Minibinder replacements against an HPr family phosphocarrier protein

Target, an HPr family phosphocarrier protein from Lentisphaerota: MKISSDGCGRIAREFYLQNKRGLHLRLAGEIAKVATRYNAEVKLVAGGHAADAKSALALLTLAATPGSRLVLVGEGQQASEAVNFLVEFITSQDRES

Starting minibinder, 91 residues: NEESEEELEEKLDRLLRRAIEIARADPAVPMKKLYKSMEKILEYLSTKETIRIFEKLLEETEGMSKKERARRIFDEVERIAKEVVKENAQQ

Predicted complex (target, then binder):
């Protein structure tokens, strides 16, 4: 897991999607709901494409499959909190499938 | 007998992806607005209700040109989203 921070409220964390169903609608909706709680811009990046993590439908369009390398990128006052929580949230959801 | 919740979610997933793919055929379609409208529908309607909406929409627009279909999907999703928001605001 790689962490990158510039000390201005920007953070990026790399992780792998282990969920057997991939980045499917239910997961995308849960990510968006969680992300919306934070005062930060949050994007999920897969295969060079970025999606607003606060939009379930934008996330769905990434079409990330099981095993995909994902990067959560946050910017703003709560960027570190949002990105760190979401990585843990998503990886914990991977085990529930 | 009845489809499981997982089967319904997978069906909805496919329908939404298909509608988005079709809508992209016209660059004039404002995709961010389409996403917000779809999200409003998902927020207020059940999985089964949303499936019926998108199944009907895809069936009724089949046979249209790609650009016509894209525009019709966007317009109808916008209309439905406005209706679900309005109905909820009246309660």
């Amino acid at each position: 897991m790689k962490i990158s921070s510039d000390g201005c409220g920007r953070i990026a964390r790399e992780f792998y999607l282990q969920n057997k169903r991939g980045l499917h609608l239910r997961l995308a909706g849960e990510i968006a709901k969680v992300a919306t709680r934070y005062n930060a811009e949050v994007k999920l990046v897969a295969g060079g494409h970025a999606a607003d993590a606060k939009s379930a439908l934008a996330l769905l369009t990434l079409a990330a499959t099981p095993g995909s390398r994902l990067v959560l990128v946050g910017e703003g006052q709560q960027a570190s909190e949002a990105v760190n929580f979401l990585v843990e949230f998503i990886t914990s959801q991977d085990r529930e499938s | 007998n009845e489809e499981s919740e997982e089967e319904l979610e997978e069906k909805l997933d496919r329908l939404l992806r298909r509608a988005i793919e079709i809508a992209r055929a016209d660059p004039a379609v404002p995709m961010k607005k389409l996403y917000k409208s779809m999200e409003k529908i998902l927020e207020y309607l059940s999985t089964k209700e949303t499936i019926r909406i998108f199944e009907k929409l895809l069936e009724e627009t089949e046979g249209m040109s790609k650009k016509e279909r894209a525009r019709r999907i966007f317009d109808e999703v916008e209309r439905i989203a406005k209706e679900v928001v309005k109905e909820n605001a009246q309660q």

The site on the target is a hydrophobic patch built around helical Leu25, Leu57 and Leu60. Arg21, His24 and Arg26 lie toward one edge, with Ser55, Ala56, Ala58, Thr61 and Ala63 completing the surface. Binder helix 1 starts with Glu5, Glu6 and Glu9 paired with the target arginines, and Leu12, Asp13, Leu16, Arg17 and Ile20 along the patch. Helix 2 sets Tyr35, Met38 and Glu39 against target Leu57. Every structure and outcome here comes from computer prediction, and none from experiment. Each mutant is compared with the parent, meaning the best design so far.

1. D13E/E6R/A19L/N88H is predicted to strengthen binding and becomes the parent. Binder Glu13 keeps the aspartate's packing and backbone hydrogen bond with target Leu25, and its longer side chain also reaches His24 and Leu60. Position 6 gives up a salt bridge to target Arg21 and now rests against it despite the like charge, while binder Arg17 loses its hydrogen bond to the target Leu23 backbone. Binder Leu19 and His88 make no lasting contact. Wider coverage by Glu13 may explain the gain, but no replacement is isolated.

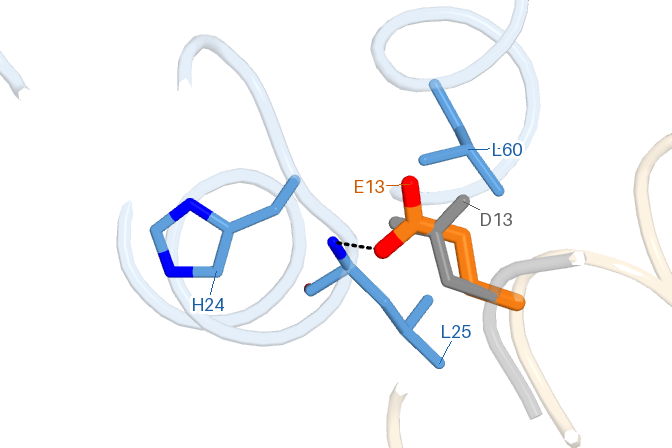
D13E, with the old side chain in gray, the new one in orange, and target His24, Leu25 and Leu60 in blue. Throughout, dashed lines are the polar contacts of just the one model drawn; the description keeps to bonds found in a majority of the models.

2. Y35K/E39W gives a large predicted loss and is dropped. In helix 2, Glu39 hydrogen-bonds to target Ser55 and the backbone of Ala56 and Leu57. Tryptophan trades these bonds for packing against target Leu25, Gly29, Ala56 and Leu57. Binder Lys35 still meets Leu57 but lacks the tyrosine's reach to Ala58 and Thr61. The added nonpolar contact apparently cannot make up for what is lost.

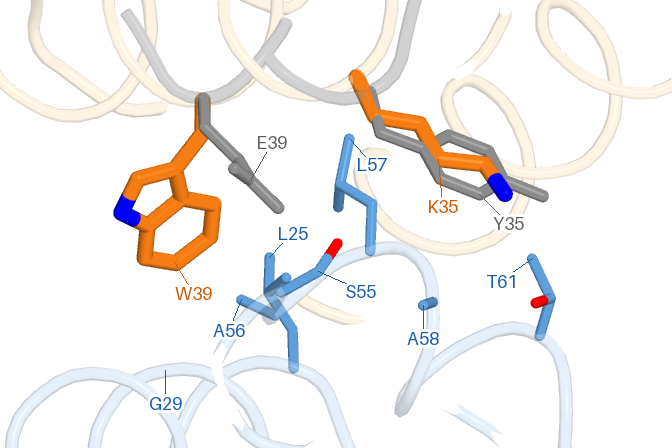
Y35K/E39W beside target Leu25, Gly29, Ser55, Ala56, Leu57, Ala58 and Thr61.

3. L12F is expected to hurt binding badly, so Leu12 stays. Either side chain at this helix 1 position lies against target Leu25. With phenylalanine, binder Leu16 loses its packing with target Leu57 and binder Glu39 its packing with Ser55, although Glu13 gains a salt bridge to target Arg21. The larger ring may wedge the surfaces apart.

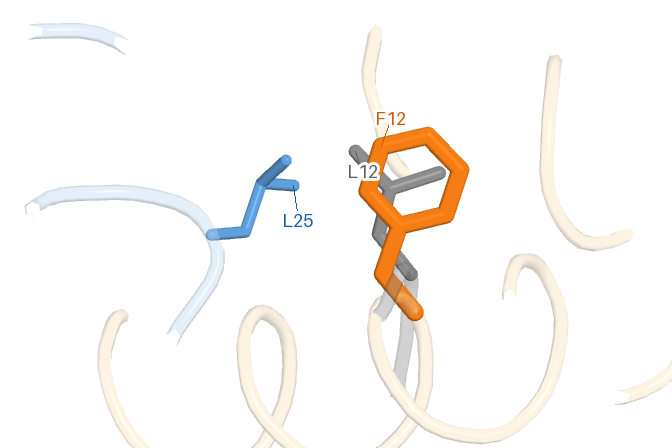
L12F next to target Leu25.

4. R17Y is predicted to improve binding and is carried forward. Like the arginine, binder Tyr17 sits against target Leu60 and hydrogen-bonds to its backbone. Elsewhere, binder Glu13 loses its bond to the target Leu25 backbone. The contacts do not explain the gain, though an uncharged ring may suit a leucine surface better than a flexible, charged chain.

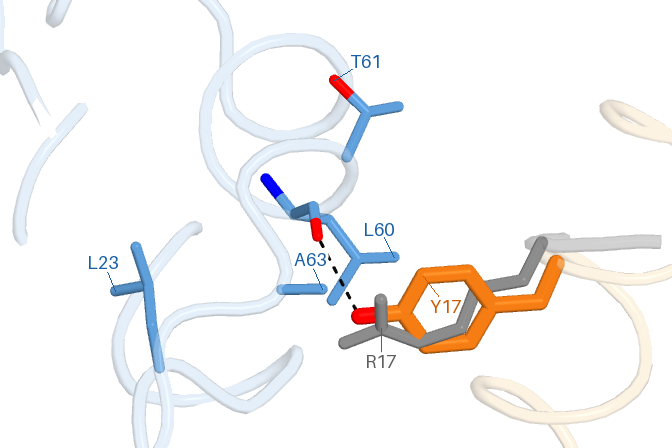
R17Y with target Leu23, Leu60, Thr61 and Ala63.

5. E13Y is predicted to be strongly deleterious and is not kept. Binder Glu13 fits among target His24, Leu25 and Leu60, whereas the mutant cannot be placed reliably on the target. An aromatic ring is perhaps too bulky for this spot.

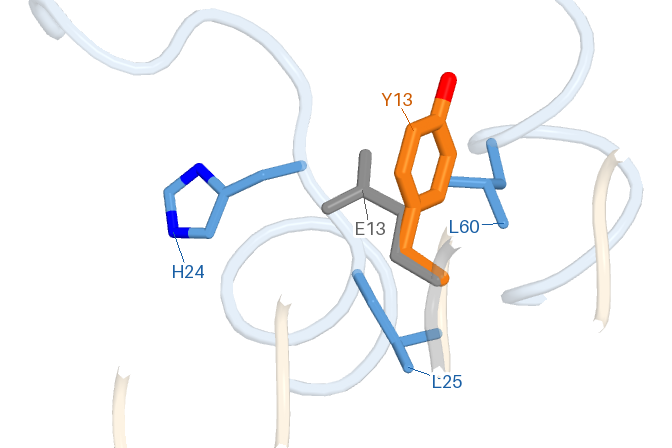
E13Y overlaid on the parent's pose, with target His24, Leu25 and Leu60.

6. E9V/E13L is predicted to weaken binding sharply, leaving the parent unchanged. Binder Glu9 only grazes target Leu25 and Arg26 in this parent, while Glu13 is well engaged. With both made hydrophobic, no dependable binding mode emerges. Removing negative charge near the target arginines is a possible cause, as is the shape of the branched side chains.

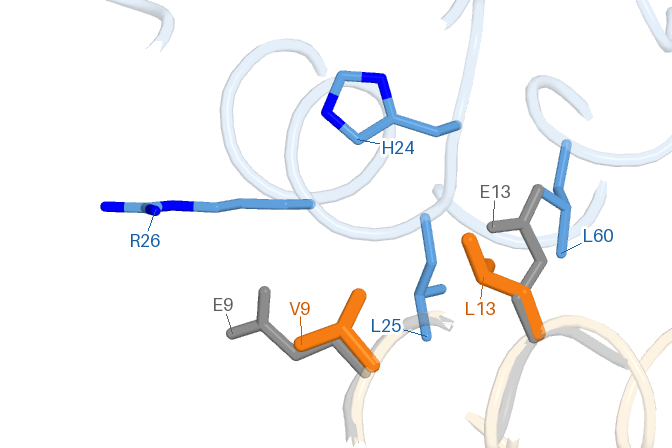
E9V/E13L overlaid on the parent's pose, with target His24, Leu25, Arg26 and Leu60.

7. R6Y/Y35H/K36R/E39F brings a large predicted loss and is discarded. Its position on the target is uncertain, so only the old contacts offer clues. Phenylalanine cannot reproduce the hydrogen bonds of binder Glu39, and the packing of Tyr35 around target Leu57 and of Arg6 against target Arg21 may also suffer. Binder Lys36 has no stable contact to lose.

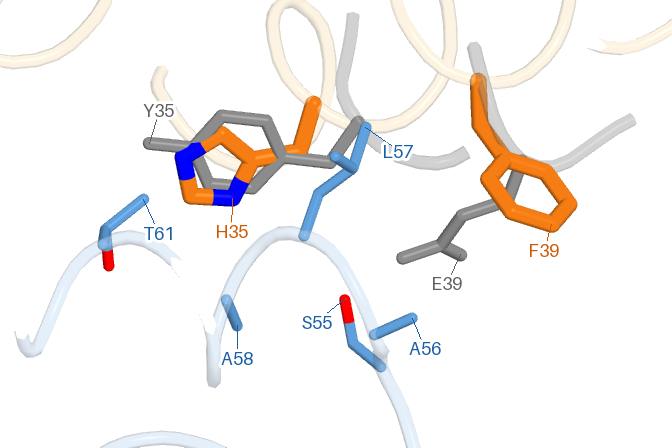
Y35H/E39F near target Ser55, Ala56, Leu57, Ala58 and Thr61.

8. E13D/Y17R/I20L/K82E is predicted to impair binding, and the parent stands. Binder Asp13 and Arg17 recover their hydrogen bonds to the target backbone at Leu25 and Leu23, but position 13 no longer reaches His24 or Leu60, and Arg6 stops packing against target Arg21. Binder Leu20 meets target Leu57, while Glu82 in helix 4 stays out of contact. The restored bonds seem not to offset the reduced packing and the missing tyrosine.

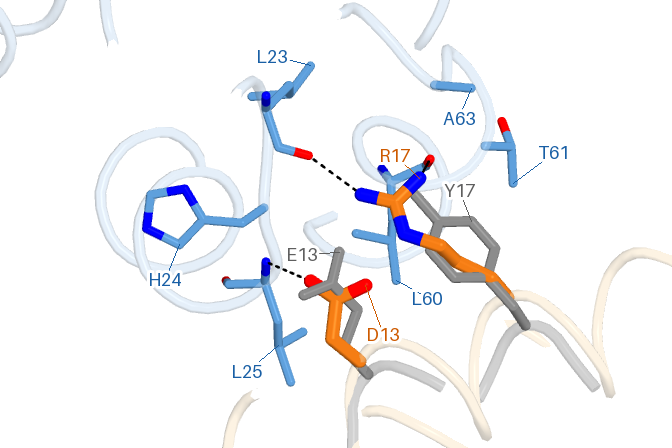
E13D/Y17R with target Leu23, His24, Leu25, Leu60, Thr61 and Ala63.

9. I20T/E39A is expected to hurt binding greatly and is set aside. Binder Ala39 loses all of the glutamate's contacts with target Ser55, Ala56 and Leu57, while Thr20 settles against target Thr61. Binder Glu13 gains bonds to target Arg21 and the Leu25 backbone, and Tyr17 swaps its Leu60 hydrogen bond for contact with Ala63. Losing Glu39 is the likelier cause, though I20T is not tested alone.

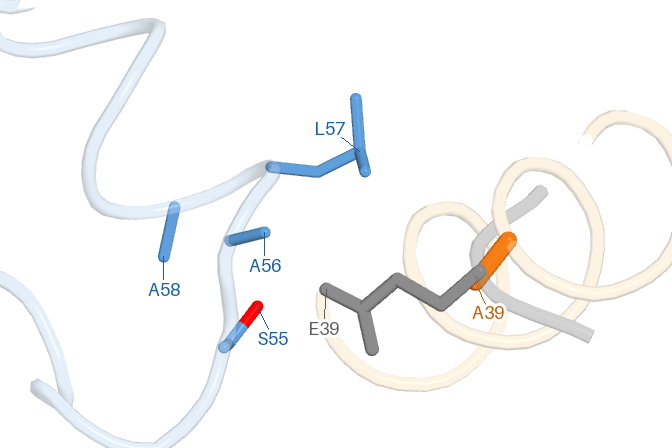
E39A beside target Ser55, Ala56, Leu57 and Ala58.

10. E13Q/L42M yields a predicted gain and becomes the parent. Binder Gln13 retains the packing against target His24, Leu25 and Leu60 and restores the hydrogen bond to the Leu25 backbone. Its amide offers glutamate's reach without the cost of burying a charge. In helix 2, flexible Met42 rests against target Leu57, which the leucine only brushes. Either replacement, or both, may be responsible.

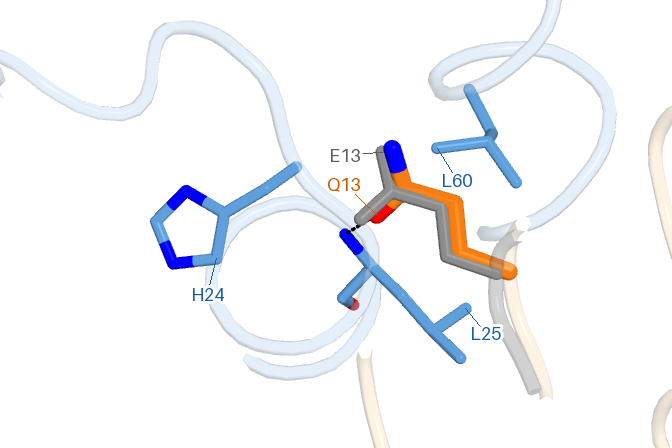
E13Q among target His24, Leu25 and Leu60.

11. Y17R/R24A/D26N/E55A is predicted to weaken binding and is not adopted. Binder Arg17 still lies against target Leu60 but lacks the tyrosine's hydrogen bond to its backbone. Binder Ala24 gives up a marginal contact with target Thr61. Binder positions 26, in a loop, and 55, in helix 3, do not engage the target before or after, which points toward position 17.

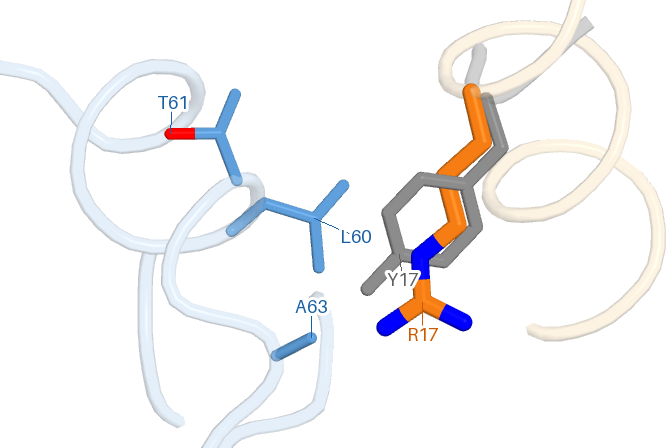
Y17R with target Leu60, Thr61 and Ala63.

12. E9I/I20L produces a large predicted loss, and neither replacement is kept. In this parent, binder Glu9 packs against target Arg26 and forms a salt bridge with it, whereas Ile20 merely skims Thr61. The mutant has no trustworthy docked arrangement. Since Leu20 allows a defined complex in mutant 8, the missing Glu9 carboxylate is the stronger suspect.

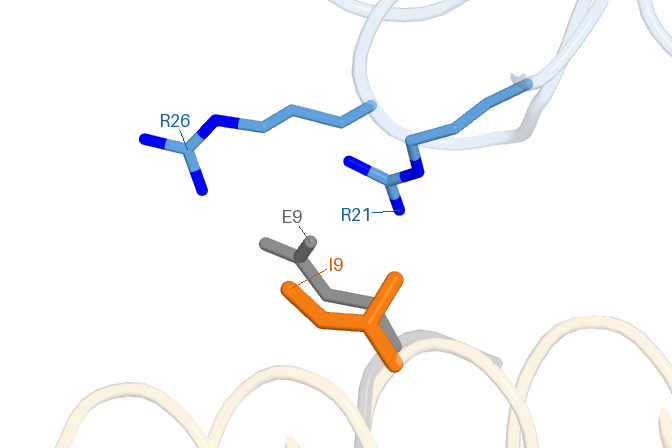
E9I overlaid on the parent's pose, with target Arg21 and Arg26.

13. Y17R alone is predicted to be deleterious, so Tyr17 remains. Binder Arg17 keeps both the packing and the backbone hydrogen bond at target Leu60, and even adds contact with Ala63. The contacts therefore do not account for the loss, but the preference for tyrosine agrees with mutant 4 and may underlie part of the losses in mutants 8 and 11.

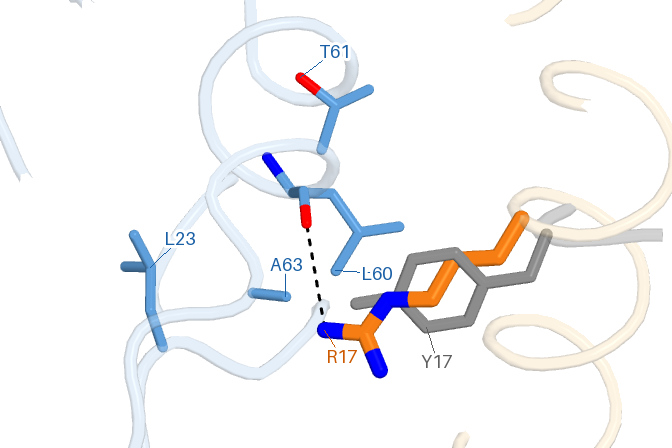
Y17R alongside target Leu23, Leu60, Thr61 and Ala63.

14. E9R/L12G is predicted to impair binding severely and is dropped. The modelled complex is too uncertain to read. Binder Arg9 would put a positive charge opposite target Arg26 in place of a salt bridge. Gly12 removes the side chain that covers target Leu25 and may also loosen helix 1.

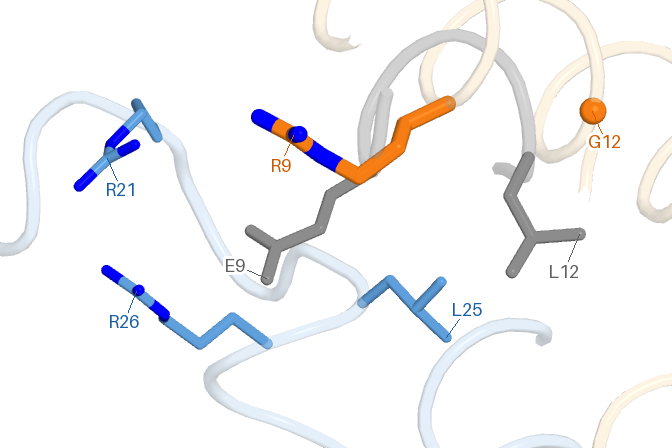
E9R/L12G near target Arg21, Leu25 and Arg26.

15. R6E/E9Y/Q13N/E39F shows a large predicted loss, and the parent is retained. No reliable placement is found. Binder Glu6 could pair with target Arg21 as it does in the starting design, but the carboxylates facing Arg26 and Ser55 are gone. Binder Asn13, like aspartate, may also be too short to reach target His24 and Leu60.

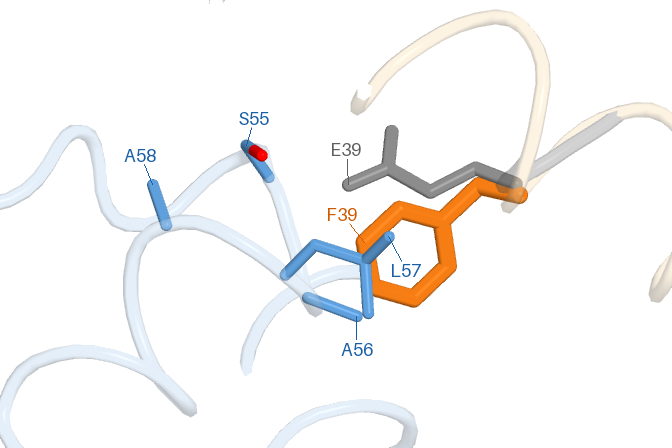
E39F overlaid on the parent's pose, with target Ser55, Ala56, Leu57 and Ala58.

16. E9Q/Q13W/L16W/E39K is expected to hurt binding heavily and is discarded. The mutant does not dock convincingly. Binder Gln13 and Leu16 both lie against target Leu25 and Leu60, where tryptophans would probably crowd the interface. Binder Gln9 cannot form the salt bridge to target Arg26, and Lys39 cannot accept hydrogen bonds as glutamate does.

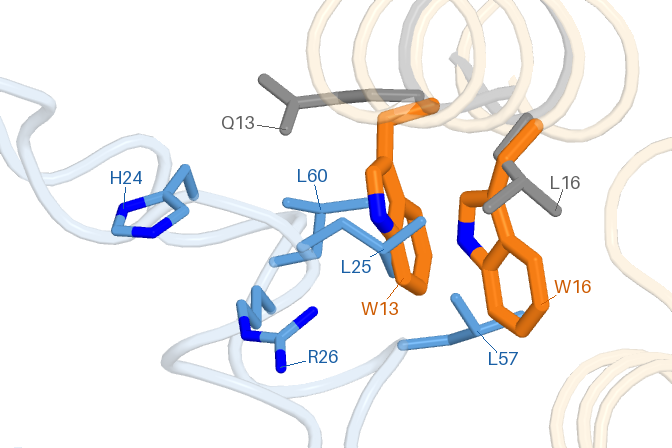
Q13W/L16W overlaid on the parent's pose, with target His24, Leu25, Arg26, Leu57 and Leu60.

17. E9Q/Q13H/L16D/E39R is predicted to be highly deleterious and is not carried forward. Its binding mode is also unresolved. Binder Asp16 would push a charge among target Leu25, Leu57 and Leu60, and Arg39 reverses the charge facing target Ser55. These effects cannot be separated from those of neutralizing position 9 or placing a ring at 13.

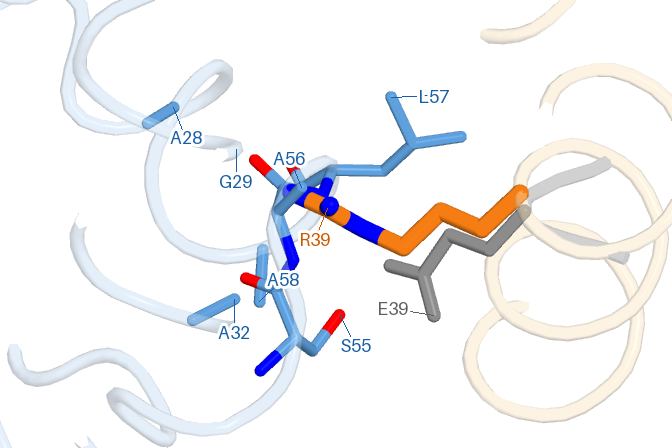
E39R overlaid on the parent's pose, with target residues including Gly29, Ser55, Ala56 and Leu57.

The best design is mutant 10, which carries E6R/D13Q/R17Y/A19L/L42M/N88H relative to the start. It is predicted to bind far better than the starting design, and its interface is modelled with confidence.

Its sequence: NEESERELEEKLQRLLYRLIEIARADPAVPMKKLYKSMEKIMEYLSTKETIRIFEKLLEETEGMSKKERARRIFDEVERIAKEVVKEHAQQ

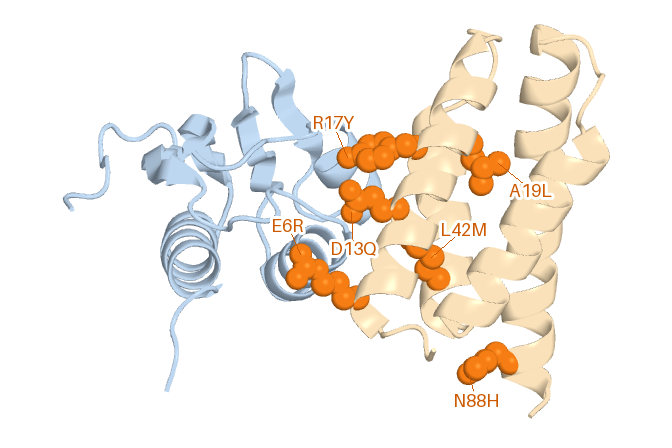
The whole final complex, with the target in pale blue, the binder in pale orange and side chains that differ from the start as orange spheres.

The predictions favor a binder that covers target Leu25, Leu57 and Leu60 with medium-sized hydrophobic side chains: Leu12 and Leu16 from helix 1, and Met38 and Met42 from helix 2, flanked by Tyr35. At binder position 17, tyrosine is preferred to arginine against target Leu60, a result isolated in both directions. Position 13 appears to want a slender polar side chain such as glutamine, long enough to reach target His24 and Leu60 while bonding to the Leu25 backbone, although Gln13 shares its credit with Met42.

At the edges, the predictions favor keeping binder Glu5 and Glu9 opposite target Arg26, and Glu39 against target Ser55 and the adjoining backbone. Glu5 is never varied, but every mutant lacking Glu9 or Glu39 shows a large predicted loss, always alongside other replacements. The clearest things to avoid are phenylalanine at 12 and tyrosine at 13, each strongly disfavored alone. Combined replacements also argue against glycine at 12 and a bulky or charged residue at 16.